Researcher: The target is an aspartate aminotransferase family protein from a Verrucomicrobiota bacterium, possibly just one domain of it. The binder is a minibinder of 79 residues.
Target sequence: MIEQLCENARSFARLLSEQGFQIHNDVVFNQVLTSCDDDALTRATLQNIQHSGECWCGGSTWHGRAVIRISVCDWATTPKQIERSVRAFVKARAIAAR
Starting binder sequence: SNPGDVFFVLDVKTETLVRISEEEYERLVKEYDNSGDKTVLLLDVPIPPTPEAIEKLKQETLAIARKHGIETVLIQIRN

Computed backbone of the complex, before any changes:
């Protein structure tokens, strides 16, 4: 069970990175620490994600930078679910950048 | 965190799983985030907090942690 969650988290992190999100941790377990290009954008992106009601992530500070801490759980068990979640992050960032 | 969540610290060397409070968990996570200690990792899972599920989680987590040189795992079980 845990191994599959960890593999799914690595897939999620890879897809986020391909979309220009920064990945701050080695994804060994099921947590991803990510950010946008700057702290203001990161915080606004998080607010948009949390406002959507898909609150499986929270804000944190990583070495003085604003980050989003994501726990990759049962809600991201298929490639399609993972892709959908990545699109939600991309959309949230696009809204925040306007 | 949700009501009913359970928190643990797993010491990999001693194979000791110790239940901790949410307050202590949050303090340790903050300390980890500030330090960047690569021997500490976080695990956040939605399993039933039964002794059988927790023991299975412990063994699976130890196996992964050893492969990657992890010394401490901070665990949140979401109920």
């Amino acid at each position: 069970m845990i191994e599959q969650l960890c593999e799914n988290a690595r897939s999620f992190a890879r897809l986020l990175s391909e979309q220009g999100f920064q990945i701050h941790n080695d994804v060994v377990f099921n947590q991803v620490l990510t950010s946008c290009d700057d702290d203001a954008l990161t915080r606004a992106t998080l607010q948009n994600i949390q406002h959507s009601g898909e609150c499986w992530c929270g804000g944190s500070t990583w070495h003085g930078r604003a980050v989003i801490r994501i726990s990759v759980c049962d809600w991201a068990t298929t490639p399609k679910q993972i892709e959908r979640s990545v699109r939600a992050f991309v959309k949230a960032r696009a809204i925040a950048a306007r | 965190s949700n009501p009913g969540d359970v928190f643990f610290v797993l010491d990999v060397k001693t194979e000791t799983l110790v239940r901790i409070s949410e307050e202590e968990y949050e303090r340790l996570v903050k300390e980890y985030d500030n330090s960047g200690d690569k021997t500490v990792l976080l695990l956040d899972v939605p399993i039933p907090p039964t002794p059988e599920a927790i023991e299975k989680l412990k063994q699976e987590t130890l196996a992964i942690a050893r492969k990657h040189g992890i010394e401490t795992v901070l665990i949140q079980i979401r109920n």
Where does the binder sit, and what kind of evidence is this?

Modeller: Everything here is computed: the complexes are predicted structures, and the effects on binding are judged from those models, not measured. In the starting model, Tyr32 and Asp33 on the binder's first helix meet the target's Trp62, with Asp33 also bonding to Ser60 and Arg69. The binder's third strand, residues 41 to 47, runs past the target's Val28, Phe29, Asn30 and Ser71. Its second helix places Leu57, Thr61 and Ile64 against the target's Ile2 and Phe29. The site is largely hydrophobic, with charged spots at Arg69 and Glu3.

Researcher: Start with K67R on the second helix. Is binding to the target diminished in this variant?

Modeller: No, predicted binding is undiminished, and about the same as before. Lys67 has no steady contact with the target, whereas Arg67 forms a salt bridge with the target's Glu3. Pro46 also gains contact with Trp56. The opposite charges suit each other, but the contacts don't explain why this brings no gain. The starting design remains the parent.

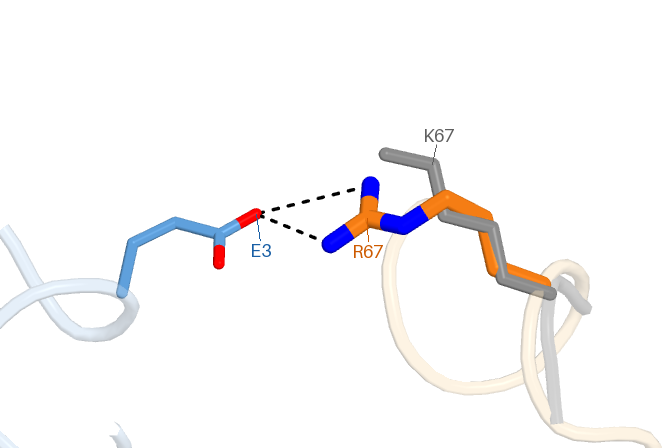
Close-up of K67R near the target's Glu3, with the old side chain in gray, the new one in orange and the target in blue. Dashes in these pictures mark polar contacts in a single prediction; the text follows the consensus of the predictions, so the two can differ.

Researcher: Weaker or stronger: the binder with D33M+I64F?

Modeller: Weaker, by prediction. In the parent, Asp33 hydrogen-bonds to Ser60, pairs with Arg69 and lies against Trp62, while Ile64 sits against Ile2 and Phe29. The variant has no reliable predicted placement, so its new contacts can't be read. Methionine has no charge to offer Arg69, which may matter, but the two replacements aren't separated. The parent stays.

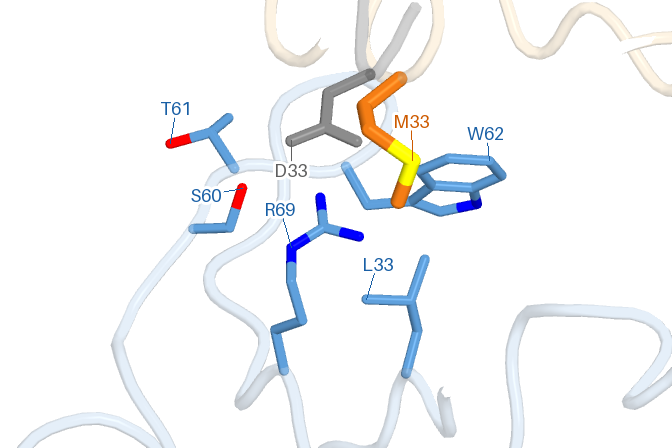
D33M, with the variant laid onto the earlier design's pose, beside the target's Ser60, Trp62 and Arg69.

Researcher: Statement: G36I+T61F+H68I would impair recognition of the target. True?

Modeller: True, recognition is predicted to be impaired. Gly36, in a loop, only grazes the target's Trp62 and His63; Thr61 rests on Phe29 and His68 on Val28. With all three replaced, the model again finds no dependable placement. The bulkier side chains at 36 and 61 may not fit, though nothing here says which replacement is responsible. The parent is unchanged.

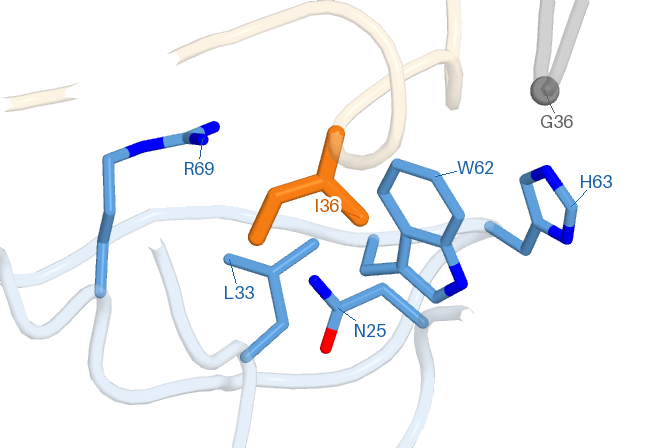
G36I, with the variant laid onto the earlier design's pose, near the target's Trp62 and His63.

Researcher: Next, L43V+L62I+I64K. Is binding diminished in this variant?

Modeller: No, it is predicted to hold at about the parent's level. Val43 keeps Leu43's contacts with Ile2 and Phe29, and residue 62 has no steady contact either way. Lys64 gives up Ile2 but pairs with Glu3 and reaches Cys6 and Val28, though it sits near the like-charged Arg10. Tyr32, Leu57 and Val73 each lose a contact. The new charge pair may offset those losses. The parent stays.

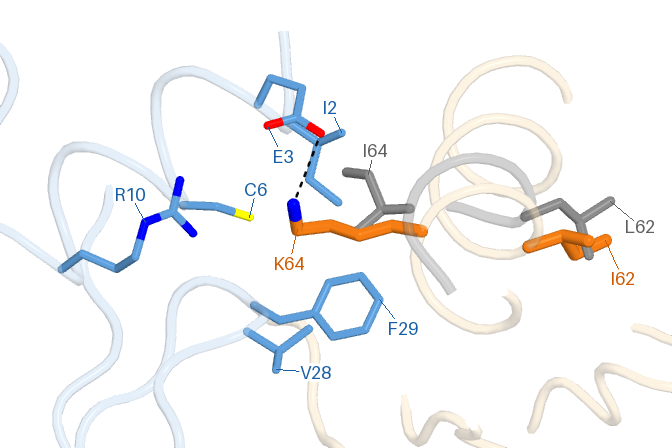
I64K and L62I, with the target's Ile2, Glu3, Arg10 and Phe29 among the residues drawn.

Researcher: Weaker or stronger: the binder with S35T+L43V?

Modeller: Stronger, according to the prediction. Thr35 merely brushes His63, as Ser35 does. Leu43 touches Ile2 and Phe29; Val43 instead lies against Ser71, and its backbone hydrogen-bonds to Asn30. Neighbours shift too: Val40 and Leu42 now meet Phe29, while Leu41 trades Val28 and Phe29 for Gln31. The smaller valine may let the strand settle differently, but S35T isn't ruled out as a contributor. Both replacements carry forward in the new parent.

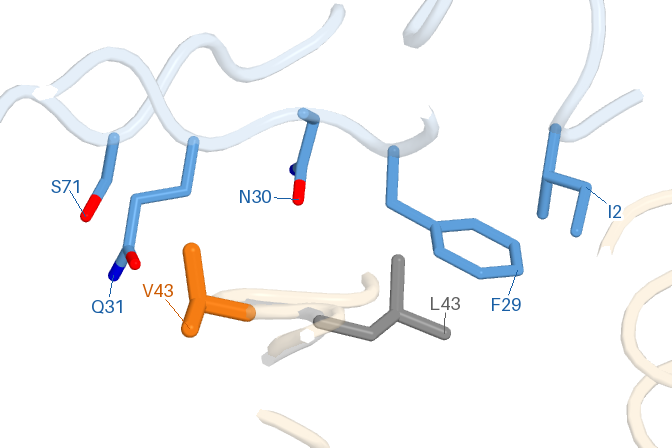
L43V beside the target's Ile2, Phe29, Asn30 and Ser71.

Researcher: Statement: L41Q would impair recognition of the target. True?

Modeller: Not true; recognition is predicted to improve. Leu41 touches only Gln31 in the parent. The side chain of Gln41 hydrogen-bonds to the backbone of Asp26 and also rests on Val28 and Phe29. Nearby, Val43 regains Phe29, and the backbone bond to Asn30 passes from Val43 to Asp44. Glutamine probably suits this spot because its polar end can bond while the rest of it lies against hydrophobic neighbours. As the only replacement, L41Q accounts for the gain, and it joins the parent.

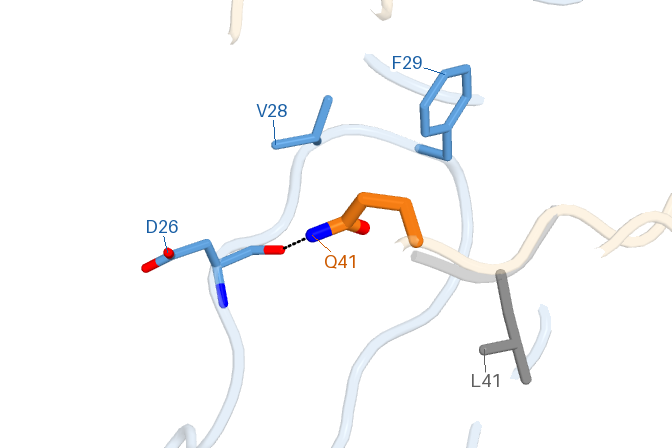
L41Q, with the old binder laid onto the new pose, near the target's Asp26, Val28 and Phe29.

Researcher: Is binding diminished in the Y32K+D33P+R78E variant?

Modeller: Yes, the model predicts a large drop. Tyr32 loses Trp62 when it becomes lysine. Pro33 only skims the target surface, without Asp33's bonds to Ser60 and Arg69. Arg78's slight touch on Trp56 vanishes with Glu78, and Ile64 loses Glu3. Losing the negative charge opposite Arg69 is a likely part of the cost, but the three aren't tested apart. The parent stays.

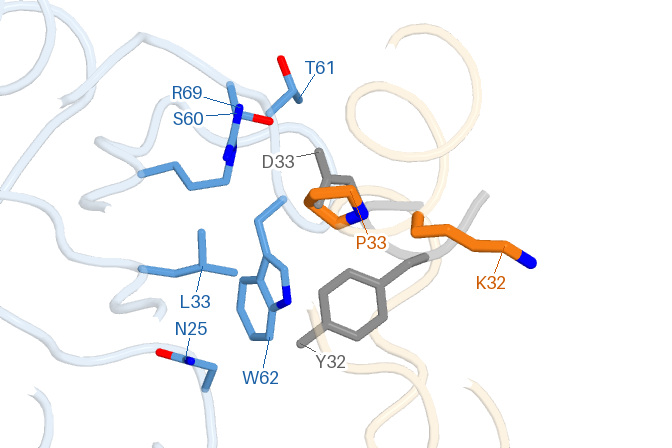
D33P and Y32K around the target's Ser60, Trp62 and Arg69.

Researcher: Weaker or stronger: the binder with G36N+E60D+I70W?

Modeller: Much weaker, as predicted. In the parent, Gly36's backbone hydrogen-bonds to His63, Glu60 lies against Ile2, and Ile70 against Val28. The variant has no trustworthy placement, so what replaces these contacts is unknown. Tryptophan at 70 is much larger than isoleucine and may not fit, but any of the three could be to blame. The parent holds.

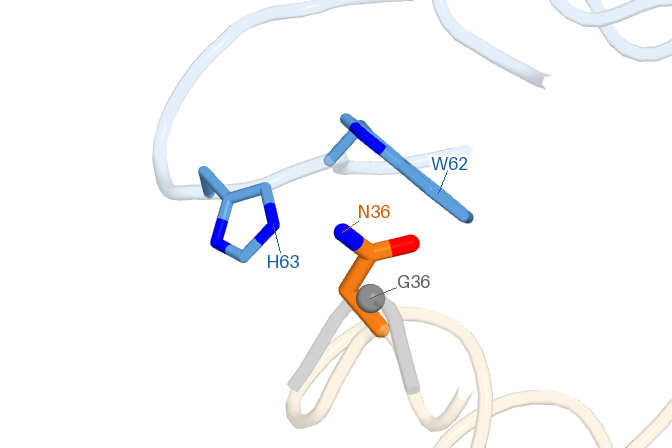
G36N near the target's Trp62 and His63.

Researcher: Statement: P46I would impair recognition of the target. True?

Modeller: Not true; recognition is predicted to stay steady. Pro46 lightly meets Cys73 and Asp74, and Ile46 lightly meets Trp56 and Asp74. Elsewhere, Glu60's side chain gains a hydrogen bond to the backbone of Ile2, while Ile64 loses its contact with that residue. These small changes may simply cancel. The replacement isn't carried forward.

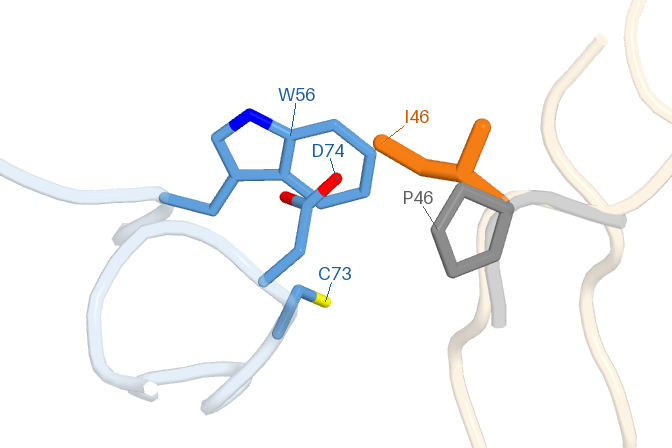
P46I beside the target's Trp56, Cys73 and Asp74.

Researcher: Now G36V+A65P. Is binding diminished?

Modeller: Yes, and by a wide margin in the prediction. Gly36's backbone bonds to His63, and Ala65, within the second helix, lightly touches Phe29. No firm placement emerges for the variant. Proline generally fits poorly inside a helix, so A65P is a plausible cause, but G36V can't be excluded. The parent is kept.

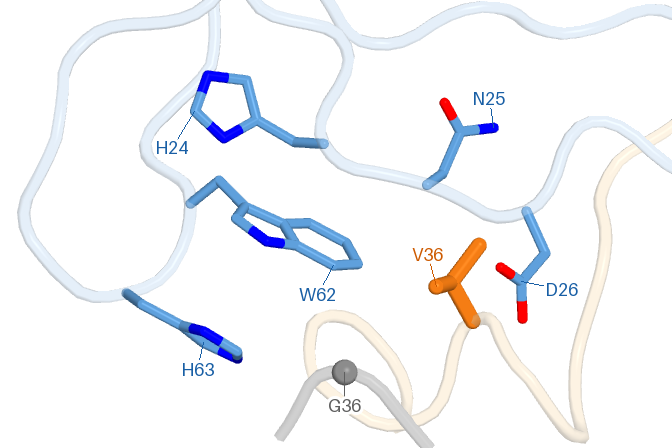
G36V, with the variant laid onto the earlier design's pose, near the target's Asn25, Trp62 and His63.

Researcher: Weaker or stronger: the binder with P46I+K67R+R78S?

Modeller: Stronger, by prediction. Ile46 now rests firmly on Trp56, and Arg67 forms the salt bridge with Glu3. Ser78 only grazes Trp56, as Arg78 does, and Glu60 bonds to the backbone of Ile2. More hydrophobic contact plus a charge pair may explain the gain. Yet P46I alone leaves this parent level, K67R alone does the same to the starting design, and R78S has no test of its own, so the credit stays shared. All three enter the new parent.

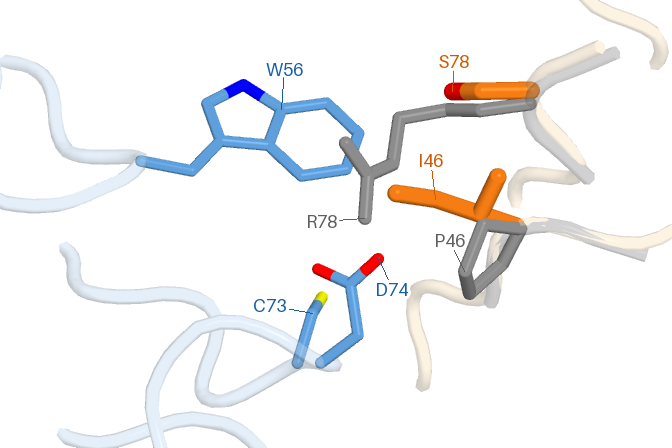
P46I and R78S beside the target's Trp56, Cys73 and Asp74.

Researcher: Statement: Q41A+I46S+R67K would impair recognition of the target. True?

Modeller: True, the prediction is for impaired recognition. Ala41 keeps Phe29 but loses Val28 and the bond to Asp26. Ser46 no longer reaches Trp56, and Lys67 drops the salt bridge with Glu3. Ile70 gains Val28. The shorter side chains at 41 and 46 probably reach too little of the target, although the three shares can't be told apart. The parent stays.

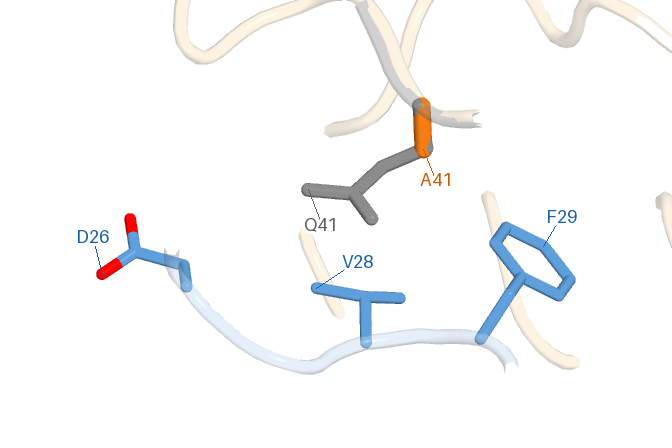
Q41A near the target's Asp26, Val28 and Phe29.

Researcher: Is binding diminished in the I46V+L57I+I64M variant?

Modeller: Yes, it is predicted to be weaker, despite several new contacts. Val46 keeps Trp56 and adds Cys73, and Ile57 keeps Ile2 and adds Met1. Met64 reaches Cys6 but gives up Ile2 and Glu3. Gln41 also loses its bond to Asp26, and Val73 loses Phe29. Those losses may outweigh the gains, but no single replacement can be blamed. The parent remains.

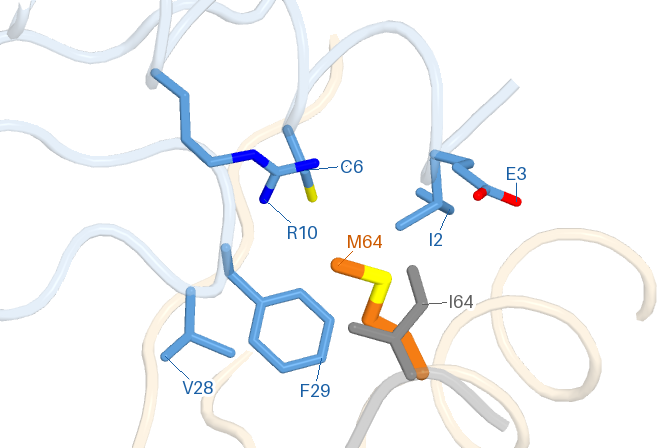
I64M among the target's Ile2, Glu3, Cys6 and Phe29.

Researcher: Weaker or stronger: the binder with I64S+Q76D?

Modeller: Far weaker in the prediction. Ile64 touches Ile2, Glu3 and Phe29; Ser64 keeps only Phe29. Gln76's faint contact with Trp56 disappears with Asp76, and Gln41 loses its bond to Asp26. Serine is small and polar, a likely mismatch for this hydrophobic patch, though Q76D may contribute. The parent is unchanged.

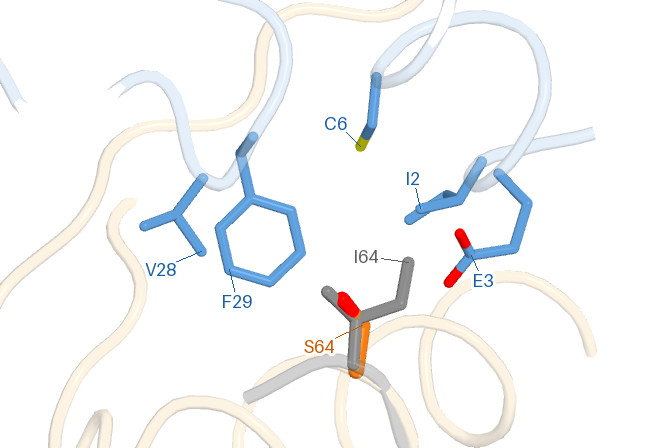
I64S among the target's Ile2, Glu3, Val28 and Phe29.

Researcher: Statement: L57Q+R67E would impair recognition of the target. True?

Modeller: Not true; predicted recognition stays about level. That is surprising from the contacts. Gln57 merely grazes Ile2, where Leu57 sits firmly. Glu67 gives up the salt bridge and carries the same charge as Glu3, and Glu60 loses its bond to Ile2. The contacts don't explain the steady result. The parent stays as it is.

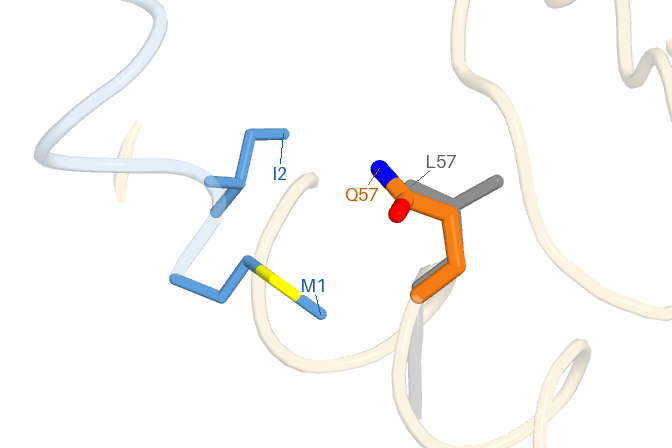
L57Q beside the target's Met1 and Ile2.

Researcher: Is binding diminished in the Y32F+L57K+A65K variant?

Modeller: Yes, heavily, by prediction. The parent has Tyr32 on Trp62, Leu57 on Ile2, and Ala65 lightly against Phe29. The variant's placement is too uncertain to read. Phenylalanine keeps an aromatic ring at 32, so the two lysines, which bring charge towards hydrophobic residues, are the likelier problem, but that remains untested. The parent holds.

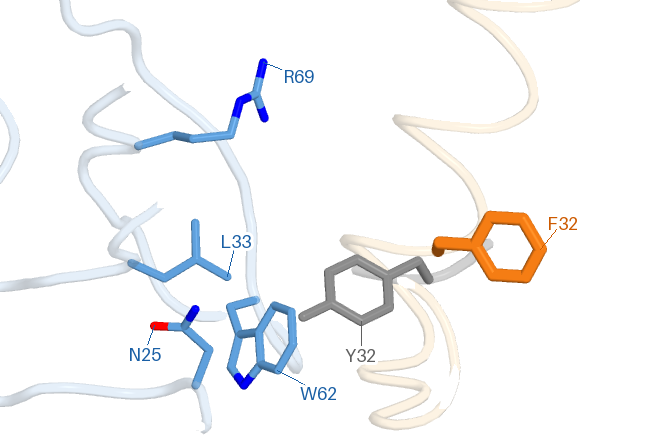
Y32F near the target's Leu33, Trp62 and Arg69.

Researcher: Weaker or stronger: the binder with Q41R+D44L+I64Y?

Modeller: Weaker, the model predicts. Tyr64 keeps Ile64's contacts and adds more, including hydrogen bonds to Arg10 and to the backbone of Val28. But Arg41 loses the bond to Asp26, and Leu44 loses the side-chain bond to Ser71, although its backbone still bonds to Asn30. The lost polar bonds may cost more than the new contacts return; the replacements aren't separated. The parent stays.

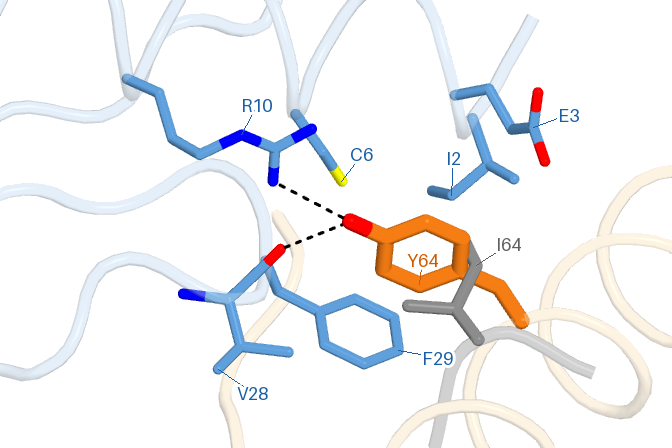
I64Y among the target's Ile2, Arg10, Val28 and Phe29.

Researcher: Statement: G36A+I70A+V73R would impair recognition of the target. True?

Modeller: True, with a severe predicted loss. Ala36 still brushes His63 but not Trp62. Ala70 loses Ile70's light touch on Val28, and Arg73 loses Phe29 entirely. Gln41 lets go of both Asp26 and Val28. A charged arginine is a poor match for Phe29, which may be much of the trouble, but all three changes come together. The parent is kept.

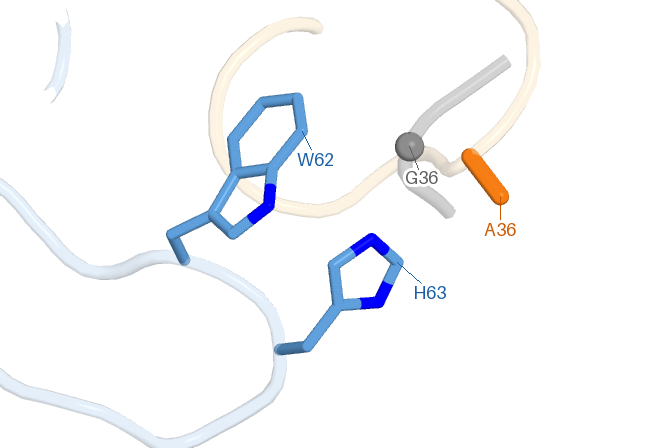
G36A near the target's Trp62 and His63.

Researcher: Is binding diminished in the Y32E+I64L+R67Q variant?

Modeller: Yes, predicted binding falls far. Glu32 has no steady contact, so Trp62 loses its aromatic partner. Leu64 keeps Phe29 but not Ile2 or Glu3, and Gln67 can't form a salt bridge with Glu3. Gln41 and Leu57 lose contacts as well. The missing ring at 32 is one plausible cause among three. The parent stays.

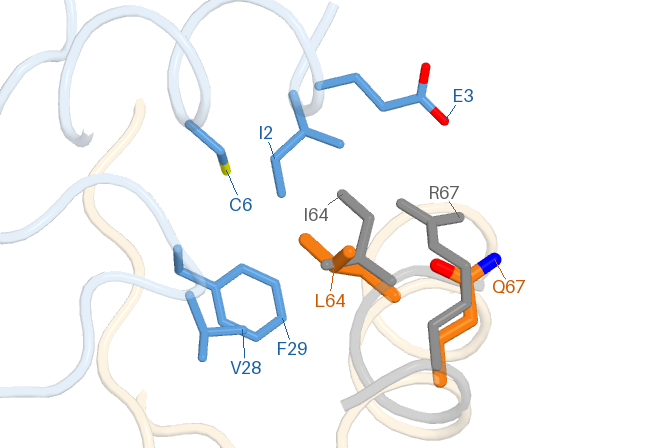
I64L and R67Q among the target's Ile2, Glu3, Cys6 and Phe29.

Researcher: Which design stands as the best, then?

Modeller: The parent carrying S35T+L43V+L41Q+P46I+K67R+R78S, predicted to bind far better than the starting design. Whether it really binds is unknown.
Final binder sequence: SNPGDVFFVLDVKTETLVRISEEEYERLVKEYDNTGDKTVQLVDVIIPPTPEAIEKLKQETLAIARRHGIETVLIQISN

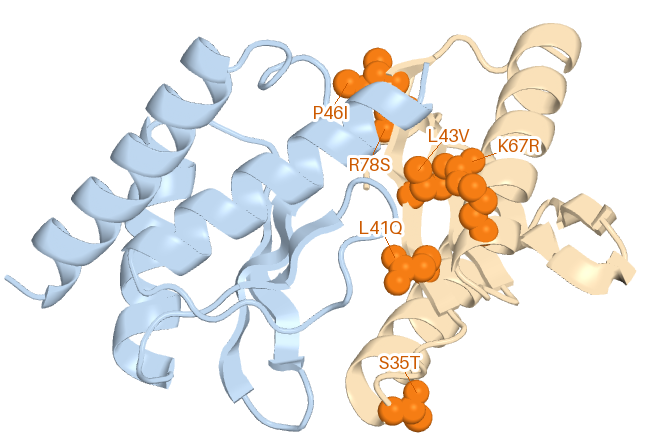
The whole final complex, with the target in pale blue, the binder in pale orange, and the side chains that differ from the start as orange spheres.

Researcher: What does this target want from a binder?

Modeller: The predictions favor a hydrophobic core with well-placed polar bonds around it. The clearest lesson is at 41, where glutamine beats leucine on its own: it bonds to the backbone of Asp26 while lying against Val28 and Phe29. Alanine and arginine there lose that bond, in weaker combinations.

On the first helix, the predictions favor an aromatic residue at 32 for Trp62 and an acid at 33 for Ser60 and Arg69. Glycine looks best at 36, since each of its four replacements appears in a weaker variant, though never alone.

On the strand, valine at 43 and aspartate at 44 serve well. Isoleucine at 46 can cover Trp56, although proline does about as well when only that position changes.

On the second helix, isoleucine at 64 suits Ile2 and Phe29. Phenylalanine, methionine, serine, tyrosine and leucine all appear in weaker combinations, while lysine appears in one that holds level. Arginine at 67 can pair with Glu3, but that bond looks optional. Leucine at 57 fits Ile2, yet glutamine is tolerated in one pairing.

What to avoid, with the doubt that combined changes leave: losing the acid at 33, adding bulk at 36, putting proline or lysine at 65, and placing a charge at 73, where valine meets Phe29. A longer list of contacts is no guarantee either, since some variants gain several and are still predicted to bind less well.